# Editing a minibinder against a LEA-2 domain protein

The target is a late embryogenesis abundant protein LEA-2 subgroup domain-containing protein from Xanthomonadaceae, and the binder has 83 residues. All structures and binding outcomes here are computed, not measured.

Target sequence: MKHALKLSLAATALALLAACGTGAKRVSPPSAAIQQLTVQANGDWTVDLRLHNFSSVSMRFDSVRLEVSVDEHTAGTLNATPAISIGPTAADVVKVSLKPEGMARIAVADALAGRRSLSYRLQGKVSATPEGASKPREFKVDDRSQLNPAPGLEGVLR

Starting binder: QEERERRRREMKERRREELRRMFRMLERIKRRLQRRIRRIEEERRRGGGDGGPEAARALRFLLSLLRFVLEHMAEVLRRLLAQ

The two are predicted to dock like this:
């Protein structure tokens, strides 16, 4: 009886130590990408903004302020207060509207008309609060990629 | 003073060249849009099945984009002529 109790307590203590040693917390800068750009009939854009949380904890995304450029033409600023939590190593999408500046509108029109790739750049700041933290953290974002006209979906680039 | 006037001339010429470049790009876009619109209109006339809703949506979008391009070409031309 006494030996079984000691073994049981030792096993419980070892399990607790293993649990404590596996909870390392890491906060990493997020990234942003355009999952989809839709040109509305009035010429405005709907941007499906994909935010990727690379941290090992959930992050609540408080605000986004990103300048959008397409083919190196400034289109304007994406402003949003998503107020969403994104789990560890996960991504989620926020829809943001934008009234694009003239040269950026032309660049997108060119890409859609010519069925060519459109290069883009997102740069600015994202504010997110790690799970368990009392204060938000600000991260600089500078991400580049390409979009292609979506076959069968007029006015859409992916 | 002479240098300041030279700089003003150079900036005006750069703005004109930028406008000409923009007009040429818009003209290329216009031609591509017109070709796509004609193709869709031809396919609808041949009665190739009932792709009507998707073809109608594509045509409406392409026409709205063409209108934007034409309006912007008119604006660029107006700026070039105001010089």
């Amino acid at each position: 009886m006494k030996h079984a109790l000691k073994l049981s307590l030792a096993a419980t203590a070892l399990a607790l130590l293993a649990a404590c040693g596996t909870g390392a917390k890491r906060v990493s800068p997020p990234s942003a990408a355009i999952q989809q750009l839709t040109v509305q009939a009035n010429g405005d854009w709907t941007v499906d903004l994909r935010l990727h949380n690379f941290s090992s904890v959930s992050m609540r995304f408080d605000s986004v302020r990103l300048e959008v450029s397409v083919d190196e033409h400034t289109a304007g600023t994406l402003n949003a207060t998503p107020a969403i939590s994104i789990g560890p190593t996960a991504a989620d999408v926020v829809k943001v509207s934008l009234k694009p500046e003239g040269m950026a509108r032309i660049a997108v029109a060119d890409a859609l008309a010519g069925r060519r790739s459109l290069s883009y750049r997102l740069q600015g700041k994202v504010s997110a609060t790690p799970e368990g933290a009392s204060k938000p953290r600000e991260f600089k974002v500078d991400d580049r990629s390409q979009l292609n006209p979506a076959p069968g979906l007029e006015g859409v680039l992916r | 003073q002479e240098e300041r006037e030279r700089r003003r001339r150079e900036m005006k010429e750069r703005r004109r060249e930028e406008l000409r470049r923009m007009f040429r790009m818009l003209e290329r876009i216009k031609r591509r849009l017109q070709r796509r619109i004609r193709r869709i209109e031809e396919e609808r006339r041949r009665g190739g099945g009932d792709g009507g809703p998707e073809a109608a949506r594509a045509l409406r979008f392409l026409l709205s984009l063409l209108r934007f391009v034409l309006e912007h070409m008119a604006e660029v031309l107006r700026r070039l002529l105001a010089q």

Two binder helices lie against a target helix running from about Met103 to Gly114. The first brings Met22, Met25, Leu26, Ile29 and Leu33 to that surface, while its Arg32 and Arg36 form salt bridges with target Asp110 and Glu154. The second contributes Ala58, Phe61, Leu65, Phe68 and His72.

Each variant is compared with the template, the best design so far. Edited residues always belong to the binder.

## 1. Arg32Trp, Ala58Arg and Phe68Met

Arg32 pairs with target Asp110, Ala58 touches target Glu154, and Phe68 rests on target Arg105 and Ile106. Computed binding drops sharply, and no reliable pose emerges. A lost salt bridge and added bulk could both matter, but their effects cannot be separated.

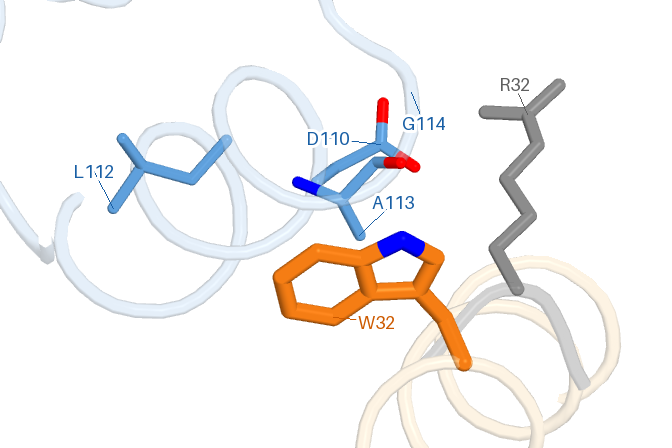
Arg32Trp near target Asp110, Leu112, Ala113 and Gly114, with the old side chain gray, the new one orange and the target's residues blue. These views use one predicted model apiece and draw its polar contacts as dashes; only those that persist from model to model count as bonds in the text.

## 2. Ile29Val

Ile29 sits against target Ala109 and Asp110. Predicted binding is about the same with valine, and the template stays. Both contacts survive, so the extra carbon seems dispensable.

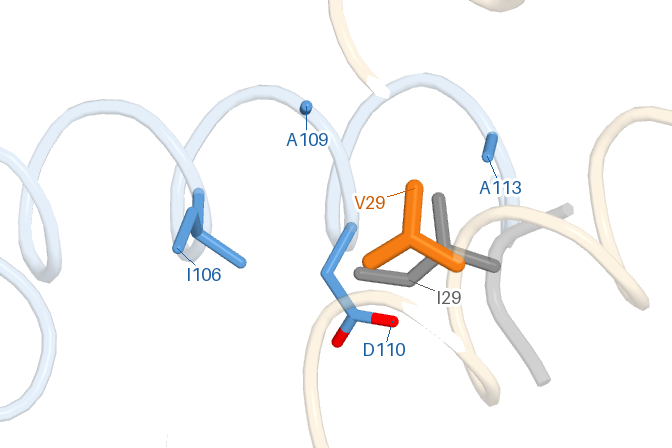
Ile29Val beside target Ile106, Ala109, Asp110 and Ala113.

## 3. Leu62Arg

Leu62 only grazes target Glu154. The edit is predicted to weaken binding greatly, leaving the pose uncertain. So faint a contact does not explain this; perhaps leucine helps hold the binder's own helices together.

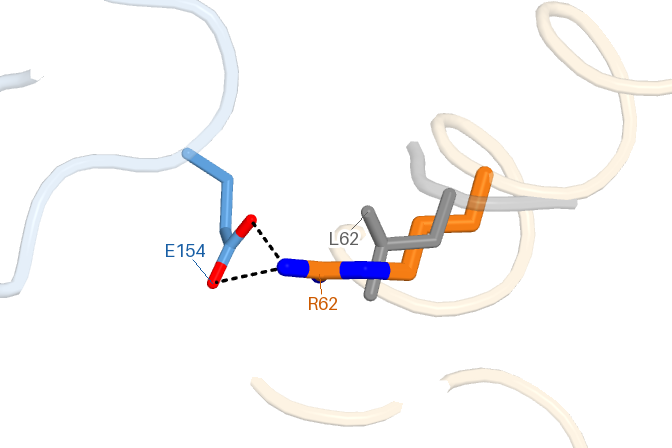
Leu62Arg near target Glu154.

## 4. Met22Ser

Met22 lies against target Met103 and Ile106. Computed binding goes down, and the binder cannot be placed reliably. Serine is probably too small and polar for this greasy patch.

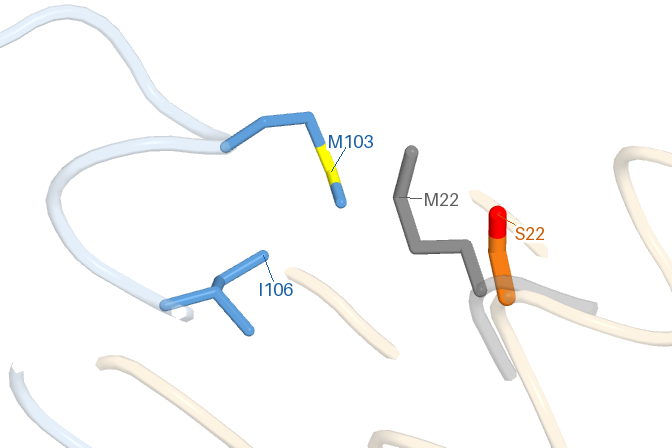
Met22Ser with target Met103 and Ile106.

## 5. Met22Ile

The same methionine, touching target Met103 and Ile106, now becomes isoleucine. This is predicted to strengthen binding, and the variant becomes the template. Ile22 touches only Met103, so the gain may come from a stiffer side chain that is still hydrophobic.

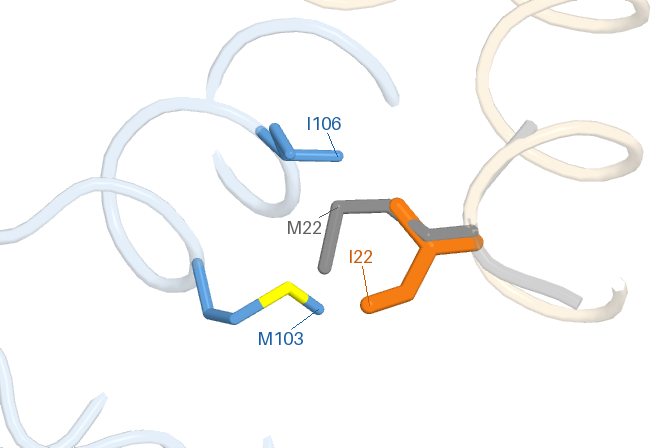
Met22Ile with target Met103 and Ile106.

## 6. Met25Arg and Arg32Glu

Met25 leans on target Ile106, while Arg32 pairs with target Asp110 and touches Ala113 and Gly114. Computed binding rises substantially, and both edits are carried forward.

Arg25 keeps the Ile106 contact and forms a salt bridge with Asp110, as does the binder's unedited Arg28. Glu32 pairs with target Arg116, although it also sits near the like-charged Asp110. The charges now seem better matched to the target, but neither edit can claim the gain alone.

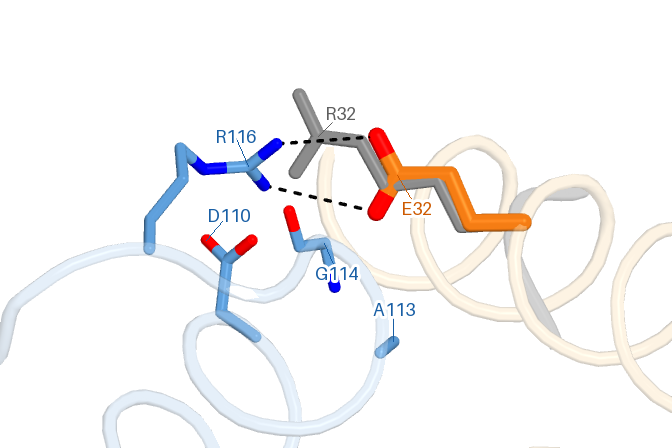
Arg32Glu among target Asp110, Ala113, Gly114 and Arg116.

## 7. Leu62Arg and Phe68Leu

In this template, Leu62 contacts target Glu154, and Phe68 covers target Arg105 and Ile106. The pair is predicted to weaken binding severely, with no dependable pose. Leu62Arg was already costly alone and may suffice to explain it.

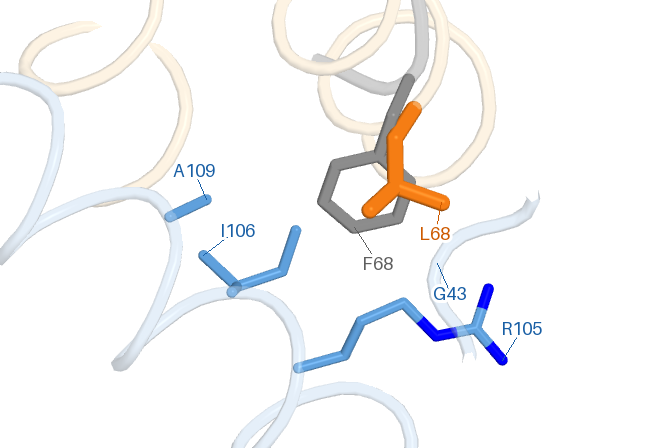
Phe68Leu near target Gly43, Arg105, Ile106 and Ala109.

## 8. Arg25Ile and Phe68Leu

Arg25 touches target Ile106 and bridges to Asp110, while Phe68 meets target Arg105 and Ile106. Computed binding falls a long way. Ile25 finds no lasting partner, and Leu68 retains only Arg105. Losing a salt bridge and two contacts with Ile106 is a plausible cause.

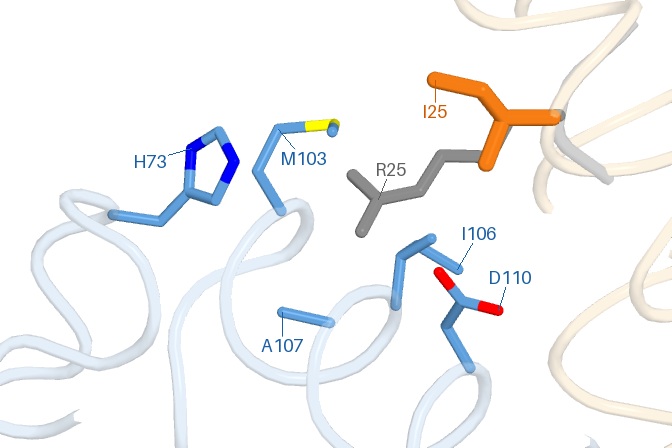
Arg25Ile with target His73, Met103, Ile106, Ala107 and Asp110.

## 9. Ala58Ser, Leu62Lys and Leu65Phe

Ala58 and Leu62 both touch target Glu154, and Leu65 touches target Ala109. Predicted binding is much weaker, and the model settles on no clear arrangement. A charge at 62 is again suspect, though phenylalanine could also crowd Ala109.

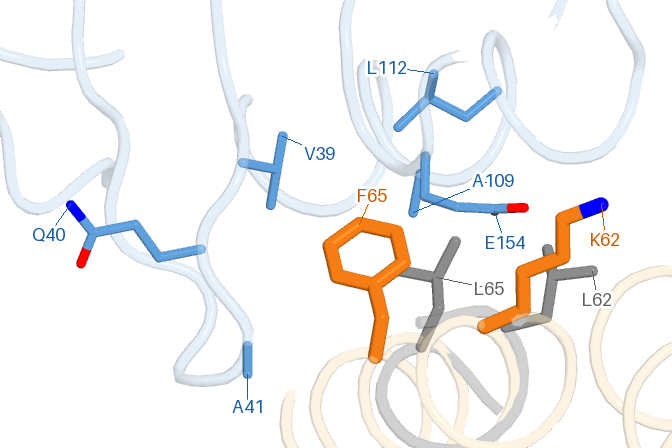
Leu65Phe and Leu62Lys with target Val39, Gln40, Ala41, Ala109, Leu112 and Glu154.

## 10. Glu54Arg

Glu54 has no consistent partner on the target. Reversing its charge leaves computed binding essentially unchanged, so the edit is not kept. Arg54 makes a hydrogen bond to the backbone of target Gly152, but a bond at the exposed rim may offer little over one to water.

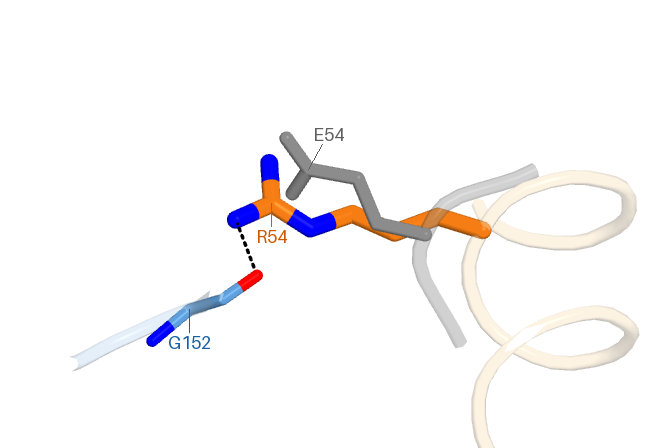
Arg54 replacing Glu54 near target Gly152.

## 11. Ile29Val, Leu65Gln and His72Asp

Ile29 contacts target Ala109 and Asp110, Leu65 rests on Ala109, and His72 just brushes target Ile106. Together the edits are predicted to weaken binding greatly.

Gln65 hydrogen-bonds to the backbone of target Gln40, Asp72 pairs with target Arg105, and Val29 adds a contact with target Ala113. However, binder Glu32 loses its salt bridge and binder Leu33 leaves Ala113. Since Ile29Val was tolerated earlier, the loss of hydrophobic Leu65 is a reasonable, unproven suspect.

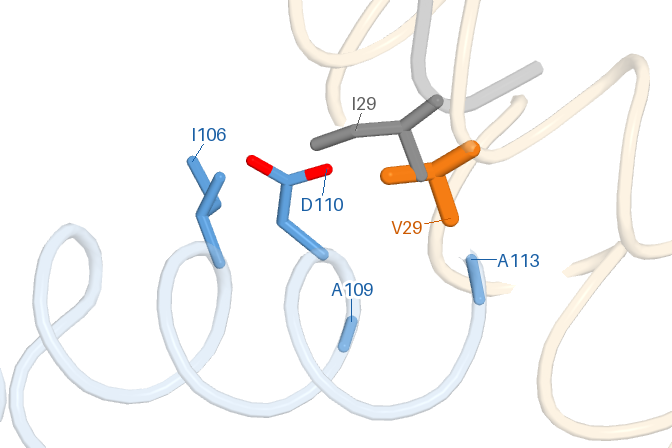
Ile29Val alongside target Ile106, Ala109, Asp110 and Ala113.

## 12. Phe68Leu

Phe68, lying on target Arg105 and Ile106, is now edited alone. Computed binding goes down steeply. Leu68 leaves both residues and touches target Asn42 instead, apparently a poor exchange for the ring's contacts. This edit could therefore account for much of the loss in variants 7 and 8.

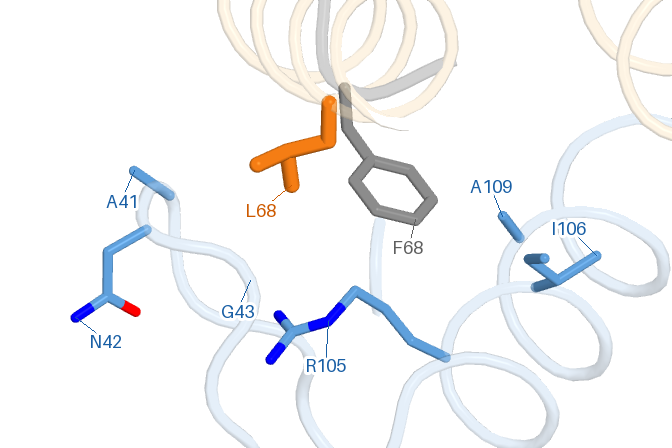
Phe68Leu with target Ala41, Asn42, Gly43, Arg105, Ile106 and Ala109.

## 13. Leu33Pro and Arg36Ile

Leu33 touches target Ala113. Arg36 hydrogen-bonds to the backbone of target Leu112, lies against Arg115 and pairs with Glu154. Predicted binding suffers heavily, and no trustworthy pose remains. Proline likely disrupts the helix, while isoleucine cannot make arginine's polar bonds.

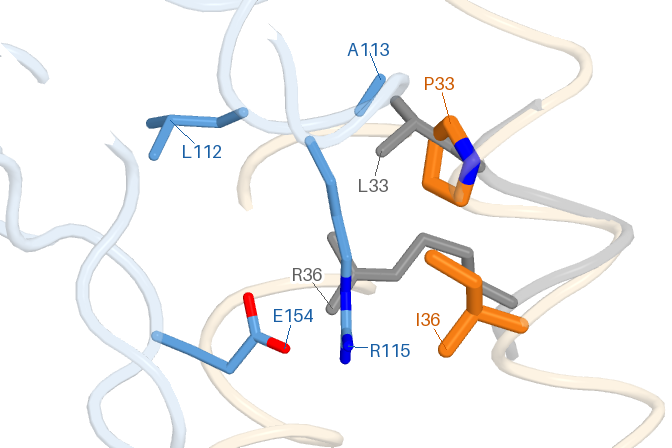
Arg36Ile and Leu33Pro, laid onto the earlier design's pose, with target Leu112, Ala113, Arg115 and Glu154.

## 14. Glu32Arg and Phe68Leu

Glu32 touches target Ala113 and pairs with Arg116, while Phe68 contacts target Arg105 and Ile106. The variant is predicted to bind far more weakly.

Arg32 regains the bridge to target Asp110 but sits near the like-charged Arg116. Binder Arg28 loses its own bridge, Arg25 slips off Ile106, and Leu68 keeps only Arg105. Because Phe68Leu is so costly alone, the reversal's share is unclear.

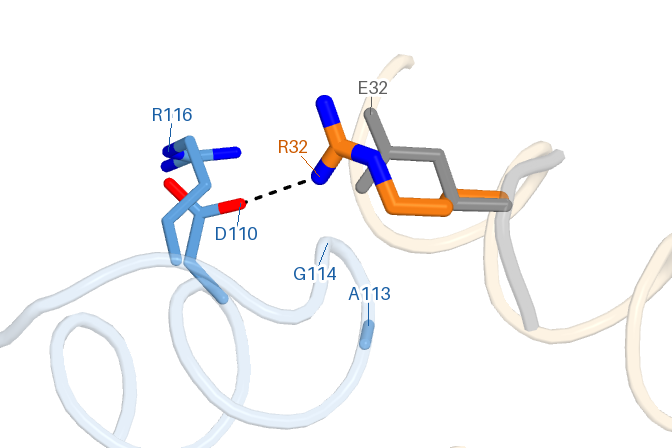
Glu32Arg among target Asp110, Ala113, Gly114 and Arg116.

## 15. Lys12Ala

Lys12 makes no sustained contact with the target. Computed binding holds about level, and the template stays. Ala12 makes no contact either, consistent with a position outside the interface.

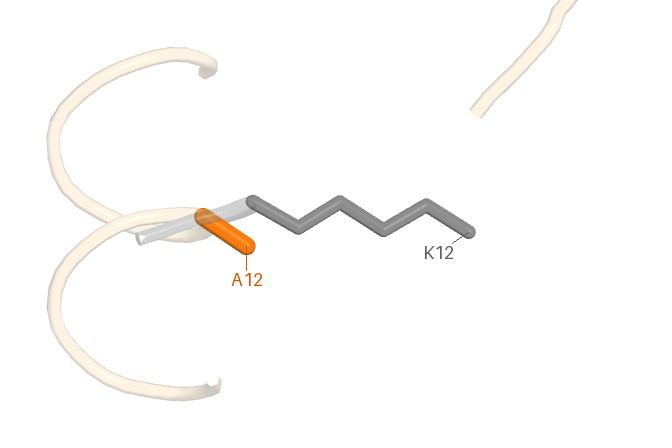
Lys12Ala, with no target residue close enough to draw.

## 16. Arg39Glu, Phe68Gln and His72Asp

Binder Arg39 has no regular target partner, Phe68 lies on target Arg105 and Ile106, and His72 skims Ile106. Computed binding goes up, and all three edits enter the template.

Gln68 hydrogen-bonds to the backbone of target Ala41, and Asp72 forms a salt bridge with Arg105. Glu39 makes no steady contact, and binder Arg28 loses its bridge to target Asp110. Position 68 can thus do without a ring in this combination, perhaps because glutamine offers a polar bond that leucine cannot. Asp72 made the same bridge in variant 11, so that bond alone guarantees no gain.

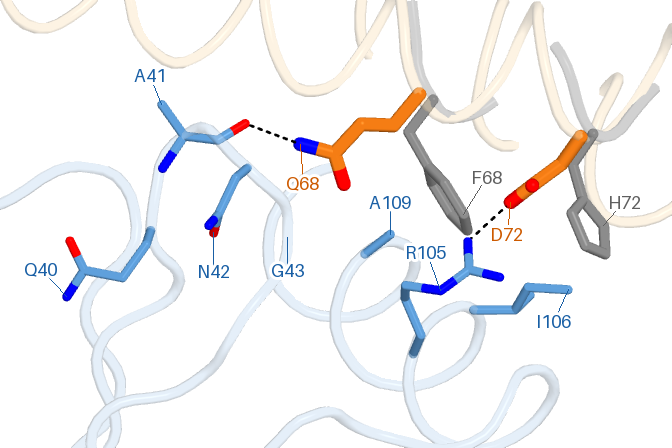
Phe68Gln and His72Asp with target Gln40, Ala41, Asn42, Gly43, Arg105, Ile106 and Ala109.

## 17. Ile29Leu and Glu54Trp

Ile29 touches target Asp110, while Glu54 has no stable contact. The edits are predicted to weaken binding drastically, and the pose becomes unreliable. Leucine's different branching or tryptophan's bulk might be responsible, but the contacts do not say.

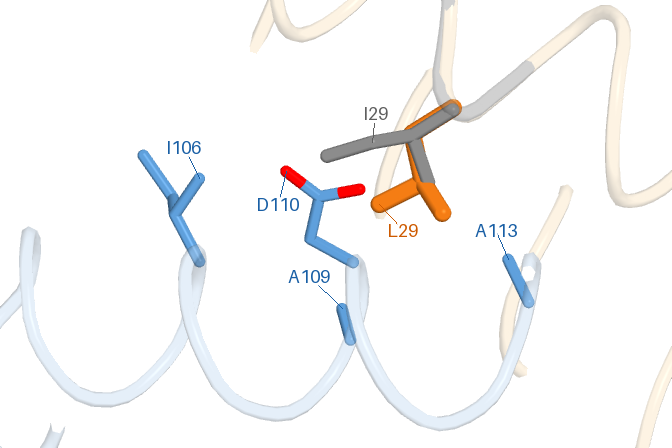
Ile29Leu, laid onto the earlier design's pose, with target Ile106, Ala109, Asp110 and Ala113.

## The final design

The best design is variant 16, carrying Met22Ile, Met25Arg, Arg32Glu, Arg39Glu, Phe68Gln and His72Asp. Its interface is modelled with confidence, and its predicted binding is far stronger than the start's.

Final binder: QEERERRRREMKERRREELRRIFRRLERIKRELQRRIREIEEERRRGGGDGGPEAARALRFLLSLLRQVLEDMAEVLRRLLAQ

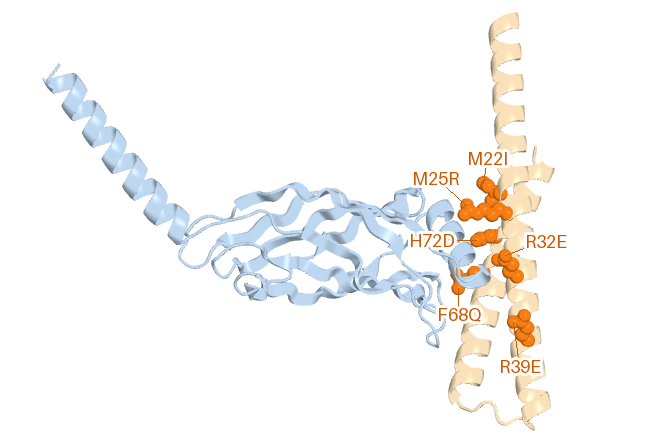
The final complex, with the target pale blue, the binder pale orange and side chains that differ from the start as orange spheres.

## What this target wants

The predictions favor hydrophobic side chains along the target helix: Ile22 on Met103, Leu26 on Ile106, isoleucine or valine at 29 beside Asp110, Leu33 on Ala113 and Leu65 on Ala109. Binder Phe61, never edited, spans target Val39, Leu112, Glu154 and Gly155.

Around this core, they favor complementary charges: binder Arg25 with target Asp110, Glu32 with Arg116, Arg36 with Glu154 and Asp72 with Arg105. Position 68 fares well as phenylalanine or, alongside Glu39 and Asp72, as a glutamine reaching the backbone of target Ala41. Most of these pairings were changed in groups, so their individual value is uncertain.

The clearest things to avoid are serine at 22, arginine at 62 and leucine at 68, each predicted to weaken binding on its own. Proline at 33 and replacements for Arg36 or Leu65 also look risky, though they appear only in combinations.